# Design review: a minibinder for a Spongiibacter GreA/GreB domain protein

The site's only glutamate sat at the end of a leucine-rich helical surface, a negative charge beside a largely hydrophobic patch. The target was a transcription elongation factor GreA/GreB C-terminal domain-containing protein from Spongiibacter.

Target sequence: MSSRETTQTIKRNIADKRESLFPAQRLSGLLSDTPIFSQPAELLAILCRLEQASVGDNRVQLGDHVLLECGEFSELLCVKLVLPKDVTLRHYHLSVFSPLGRAVYQQPLGAELSIKMARRSVTFRLLHFYR

Starting binder: SKEFEAAFNRIGFIVLKRSERTGKPFAEALKEVREENAGKEELKEPFRFLERLVELFPEKSLKKLFAQLGRSYLEAAAQ

Structure prediction before any mutation:
């Protein structure tokens, strides 16, 4: 790994972290599919929810862009809700199988989301979503 | 149910190991395992859910999923 490539990676990670600093530093487990790998009951539950999805214009759907506010720090997070197959290295996608993705899926505007982590709960407010 | 979850996890791990042993894609290994168990009605839903996972996840992620679930299952059984 060249020194130039490492520096560019660090600069990109800093820029990404400044834009999403709080979630990336404290909430990385909420944004990835990894936690569901140890939660087969949750895995099966979200599969059922996806199968039983009904179309509703007033609720978050797959493919929507979602604007969230972390309740504790008023930090904003904007991501696109996608299937795991569609997640890319661009860092703007949220898998519906992630803890946060499962919580926001099919929610209406103004919903307050409480997501449990191993040692704490984190809250978000759904400010906006668009297609 | 706990029986459904155990069957789902066990079959997923069996499919993973077949895929690794034969070099076949996970999806193809799943199809073969399903055909070998076609007469077992209690496994019909676990196979359906596994087929949904194949549709939704990249193969690498799916293999990591069942490698992790399989290790956790074996560790719990050893206690």
């Amino acid at each position: 790994m060249s020194s130039r490539e490492t520096t560019q990676t660090i600069k990109r990670n800093i820029a990404d972290k400044r834009e999403s600093l709080f979630p990336a530093q404290r909430l990385s487990g909420l944004l990835s599919d990894t936690p569901i790998f140890s939660q087969p009951a949750e895995l099966l539950a979200i599969l059922c929810r996806l199968e039983q999805a009904s179309v509703g214009d007033n609720r978050v759907q797959l493919g929507d862009h979602v604007l969230l506010e972390c309740g504790e720090f008023s930090e904003l997070l904007c991501v696109k809700l996608v299937l795991p197959k569609d997640v890319t290295l661009r860092h703007y996608h949220l898998s519906v199988f992630s803890p946060l993705g499962r919580a926001v899926y099919q929610q209406p505007l103004g919903a307050e989301l409480s997501i449990k982590m191993a040692r704490r709960s984190v809250t978000f407010r759904l400010l906006h979503f668009y297609r | 149910s706990k029986e459904f979850e155990a069957a789902f996890n066990r079959i997923g791990f069996i499919v993973l190991k077949r895929s690794e042993r034969t070099g076949k894609p996970f999806a193809e290994a799943l199809k073969e395992v399903r055909e070998e168990n076609a007469g077992k009605e209690e496994l019909k839903e676990p196979f359906r859910f596994l087929e949904r996972l194949v549709e939704l996840f990249p193969e690498k992620s799916l293999k990591k999923l069942f490698a992790q679930l399989g290790r956790s299952y074996l560790e719990a059984a050893a206690q």

Binder helices 1 and 3 covered target L43, L44 and L47, helix 4 lay against target F37 and P40, and the end of helix 3 and its loop reached target L83, P84, K85 and F97. All structures and binding outcomes were computed predictions, not measurements. Substitutions were made in the binder, each time on the baseline, the best design so far.

## 1. E55->Y and L65->W

E55->Y in helix 3 and L65->W in helix 4 reduced predicted binding and were dropped. E55 had hydrogen-bonded to target K85 through the backbone, while L65 had rested against target F37 and L43. The variant could not be placed reliably, so its contacts offered no explanation.

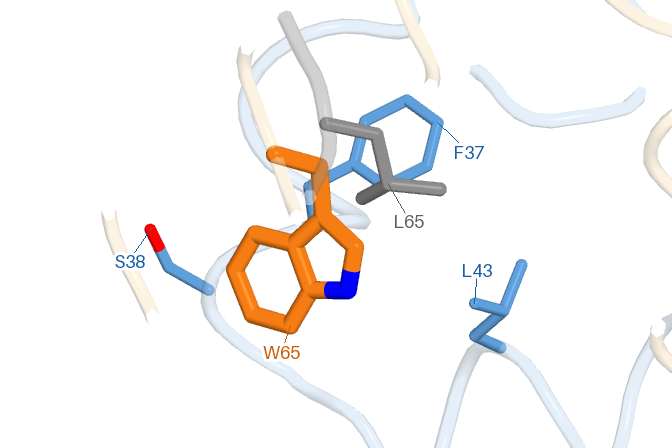
L65->W beside target F37, S38 and L43, with the old side chain gray, the new one orange and target residues blue. Only one of the repeated predictions is pictured each time, with dashes for its possible hydrogen bonds; the text follows the consensus of the predictions, so the two can differ.

## 2. L56->Y

With L56->Y, at the end of helix 3, the binder was predicted to bind far more tightly and became the baseline. Tyrosine kept leucine's contacts with target L83 and F97 and its main-chain hydrogen bond to target K85, while also reaching target L47 and L50. The longer aromatic side chain probably helped by bridging these two hydrophobic patches.

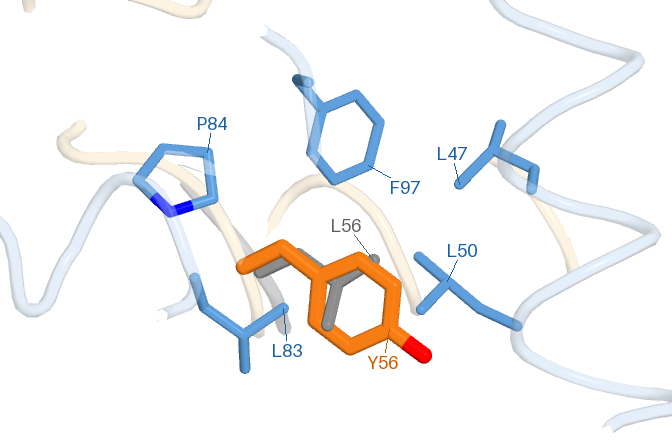
L56->Y among target L47, L50, L83, P84 and F97.

## 3. E3->A and F4->L

E3->A and F4->L in helix 1 improved predicted binding, and both were carried forward. Position 3 had no consistent target partner before or after, and leucine met target L44 as phenylalanine had. The contacts did not explain the gain, and neither substitution was tested alone.

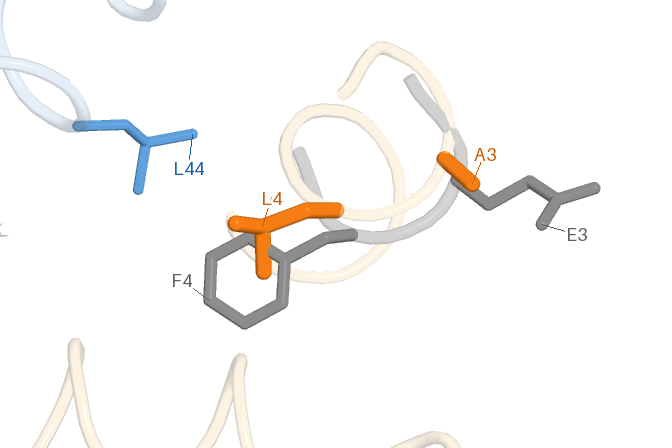
F4->L and E3->A, shown with target L44.

## 4. E55->A and L69->F

E55->A in helix 3 and L69->F in helix 4 left predicted binding essentially unchanged, and the baseline stood. Alanine preserved the backbone hydrogen bond to target K85. F69 extended beyond target P40 to F37, Q39 and L43, but binder L65 and Q68 lost target F37, suggesting an even trade.

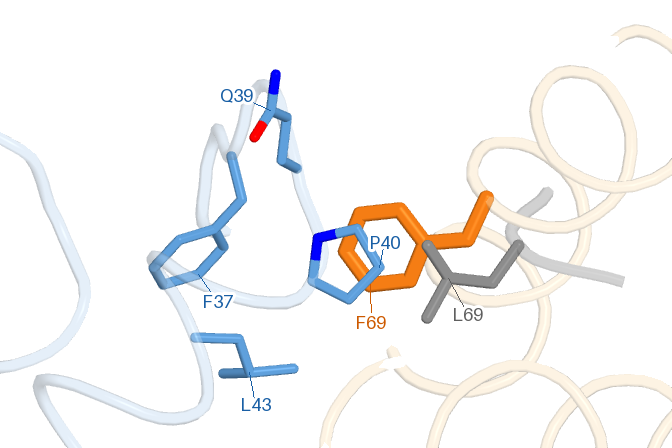
L69->F with target F37, Q39, P40 and L43.

## 5. N9->T and G12->A

The modelled interaction got stronger with N9->T and G12->A in helix 1, and both joined the baseline. Threonine settled against target P40, which asparagine had only grazed, while position 12 still had no steady partner. Elsewhere, binder F57 gained target F37, and binder E55 lost its hydrogen bond to target K85. Better packing or alanine's stabilization of the helix could have helped, but the trial did not separate them.

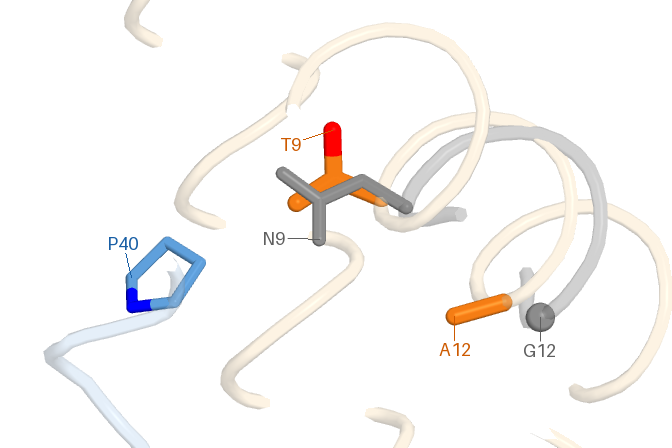
N9->T and G12->A, shown with target P40.

## 6. R48->A and L69->I

R48->A in helix 3 and L69->I in helix 4 made little difference to predicted binding and were not kept. Alanine gave up a salt bridge to target E51, and isoleucine held target L43 but lost P40, which binder F8 picked up. That salt bridge appeared dispensable in this combination.

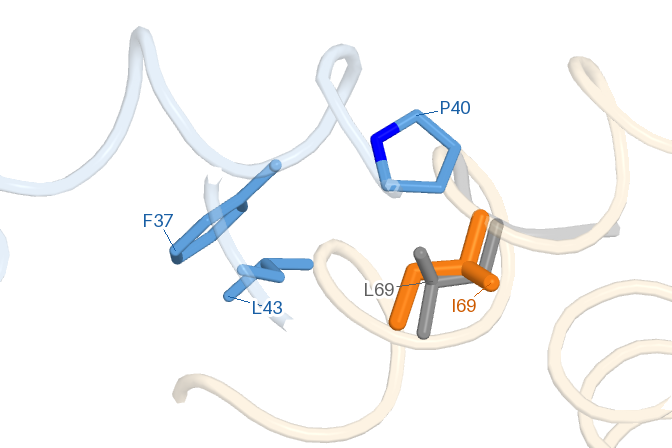
L69->I with target F37, P40 and L43.

## 7. S61->M

After S61->M in helix 4, the design was about as likely to bind, by the model, so serine stayed. It had only skimmed target F37, whereas methionine lay against target D33. A nonpolar side chain probably had little to gain beside a charged aspartate.

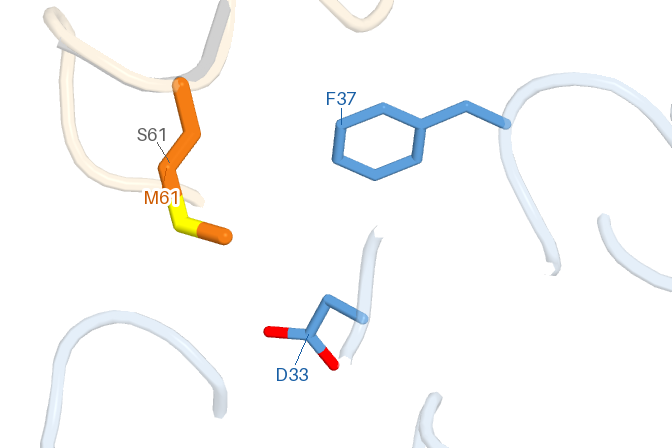
S61->M near target D33 and F37.

## 8. S61->L and Q68->N

Predicted binding was about unchanged by S61->L and Q68->N in helix 4, and neither was adopted. Leucine made only glancing contact with target D33 and F37, and the shorter amide at position 68 still reached target F37. Neither appeared to add useful packing.

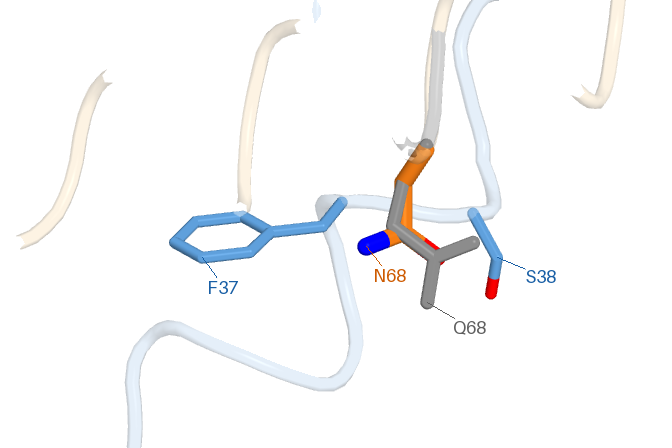
Q68->N beside target F37 and S38.

## 9. T9->S

T9->S in helix 1 left the modelled interaction about as strong, and the baseline kept threonine. Lacking the methyl group, serine scarcely reached target P40. That contact therefore seemed to matter little, hinting that trial 5 owed more to A12 or to the removal of asparagine.

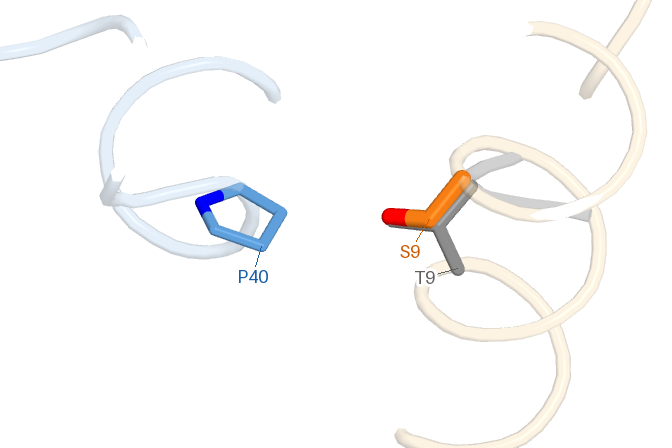
T9->S next to target P40.

## 10. L4->Y and L53->F

A binder carrying L4->Y in helix 1 and L53->F in helix 3 was predicted to bind more weakly and was set aside. Position 4 still met target L44, and position 53 still met target L43 and L47, but binder F8 lost both of the latter. The ring at 53 may have crowded F8 out, although Y4 could also have contributed.

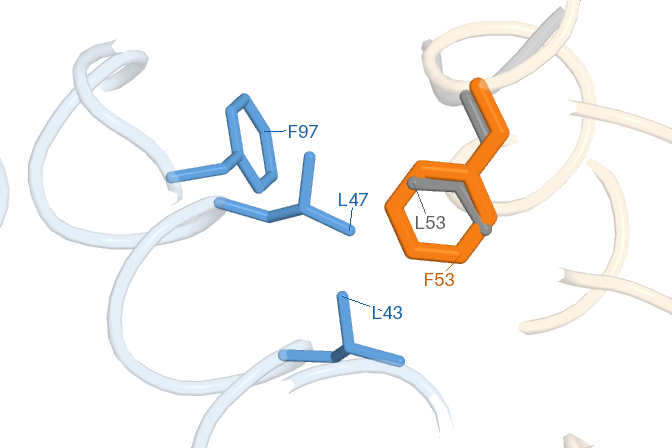
L53->F with target L43, L47 and F97.

## 11. P58->D

P58->D, in the loop after helix 3, had no clear effect on predicted binding and was not retained. Proline had leaned on target P84 and K85, while aspartate only brushed K85. Binder E55 regained its backbone hydrogen bond to that lysine, perhaps offsetting the lost packing.

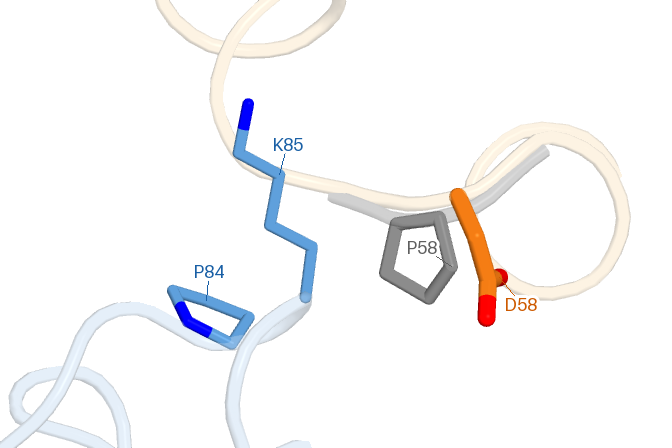
P58->D beside target P84 and K85.

## 12. R48->Y and Y56->I

R48->Y and Y56->I in helix 3 weakened the modelled interaction, leaving the baseline in place. Y48 replaced the salt bridge to target E51 with a hydrogen bond. I56 kept target L83, F97 and the main-chain bond to K85, but lost L47 and L50. Binder F8 also lost target L47, so poorer hydrophobic coverage was a plausible cause, though neither substitution was isolated.

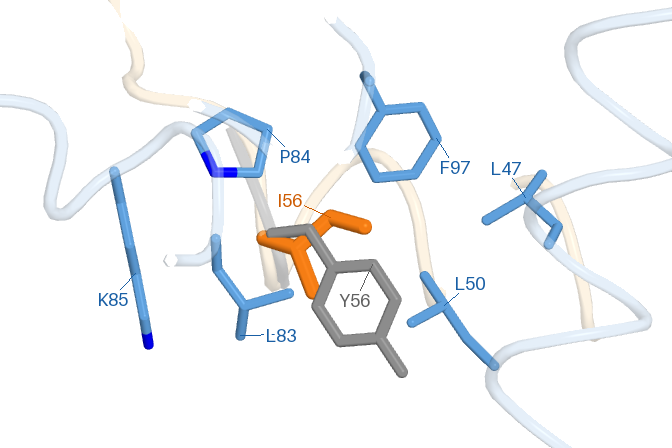
Y56->I among target L47, L50, L83, P84, K85 and F97.

## 13. R52->Y and L53->W

R52->Y and L53->W in helix 3 made the design far less likely to bind, by the model, and were discarded. Y52 exchanged a salt bridge to target E51 for a hydrogen bond and packing. W53 stayed on target L43 and L47, but binder L69 lost target L43 and binder S72 lost target P40. The bulky indole may have displaced helix 4, with the missing charge pair possibly adding to the cost.

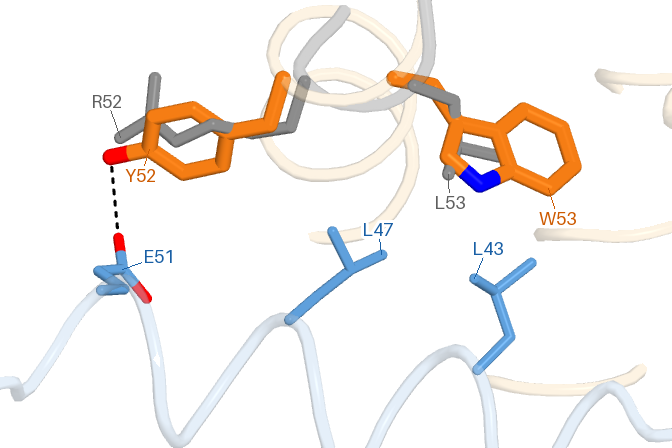
L53->W and R52->Y with target L43, L47 and E51.

## 14. F49->Y and E55->K

With F49->Y and E55->K in helix 3, predicted binding held roughly level and the baseline remained. The ring at 49 still covered target L44, L47 and C48, and its contact with target E51 became a hydrogen bond, perhaps worth little in competition with water. Position 55 only grazed target K85 with either charge.

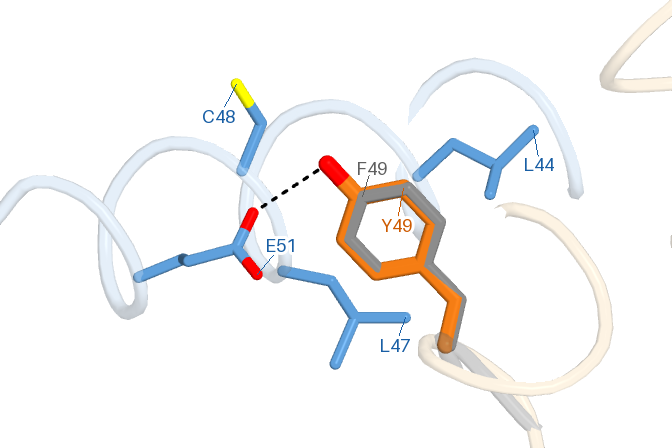
F49->Y with target L44, L47, C48 and E51.

## 15. F49->K and Y56->L

F49->K and Y56->L in helix 3 left predicted binding about unchanged and were not carried forward. L56 lost target L47 and L50. K49 gave up target C48 but kept L44 and L47, and formed a salt bridge to target E51 as binder R52 lost its own. Given trial 2, lysine may have compensated for the missing tyrosine, its long chain covering the leucines while its amine met the acid.

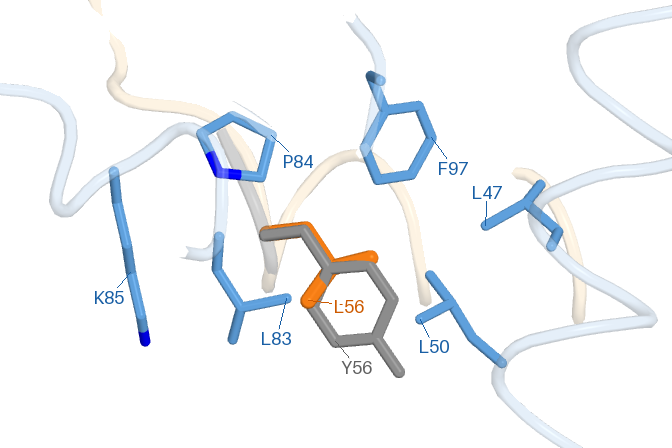
Y56->L among target L47, L50, L83, P84, K85 and F97.

## 16. F8->M and L65->Y

F8->M in helix 1 and L65->Y in helix 4 sharply reduced predicted binding and were rejected. F8 had spanned target L43, L44 and L47, whereas methionine reached only L44. Binder E5 and T9 also lost target A41 and P40, respectively, while position 65 stayed on target F37. The contacts pointed to the missing ring at 8, but bulk at 65 could also have hurt, as it may have in trial 1.

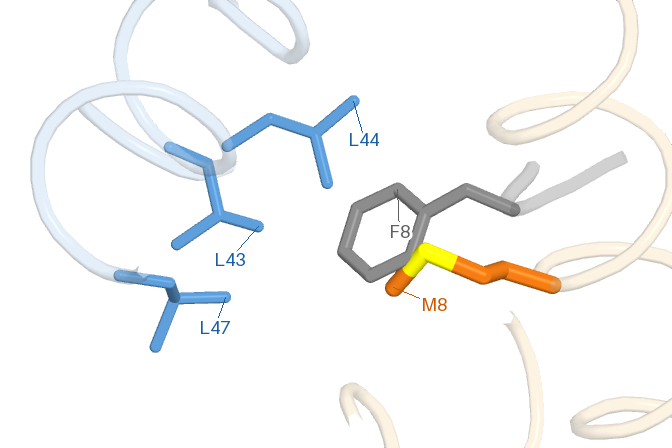
F8->M with target L43, L44 and L47.

## The final design and what the predictions favored

The best design came from trial 5. It carried E3->A, F4->L, N9->T, G12->A and L56->Y, had a confidently modelled interface, and was predicted to bind far more tightly than the start.

Final binder: SKALEAAFTRIAFIVLKRSERTGKPFAEALKEVREENAGKEELKEPFRFLERLVEYFPEKSLKKLFAQLGRSYLEAAAQ

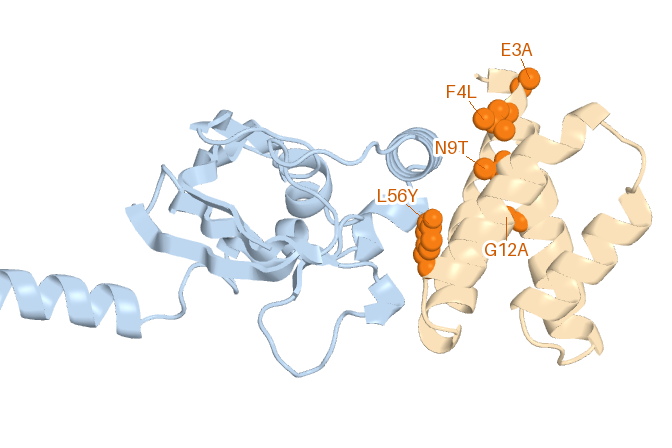
The final complex, with the target pale blue, the binder pale orange and side chains that differ from the start as orange spheres.

The predictions favored a fitted hydrophobic core, with binder F8, F49 and L53 covering target L43, L44 and L47. The clearest single gain was tyrosine at binder position 56, joining target L47 and L50 to L83 and F97, although leucine there did about as well when paired with lysine at 49. Around that core, binder F57, L65 and L69 supplied nonpolar contact near target F37 and P40, and binder R48 and R52 offered positive charge to target E51. Binder positions 9, 58, 61 and 68 tolerated change.

The predictions disfavored designs with aromatics at binder position 53, large rings at 65, methionine at 8, isoleucine at 56, or tyrosine in place of R48 or R52, though each warning came from paired substitutions. Above all, they favored an aromatic ring at 8, a leucine-sized side chain at 53 and tyrosine's reach at 56, with a positive charge near target E51.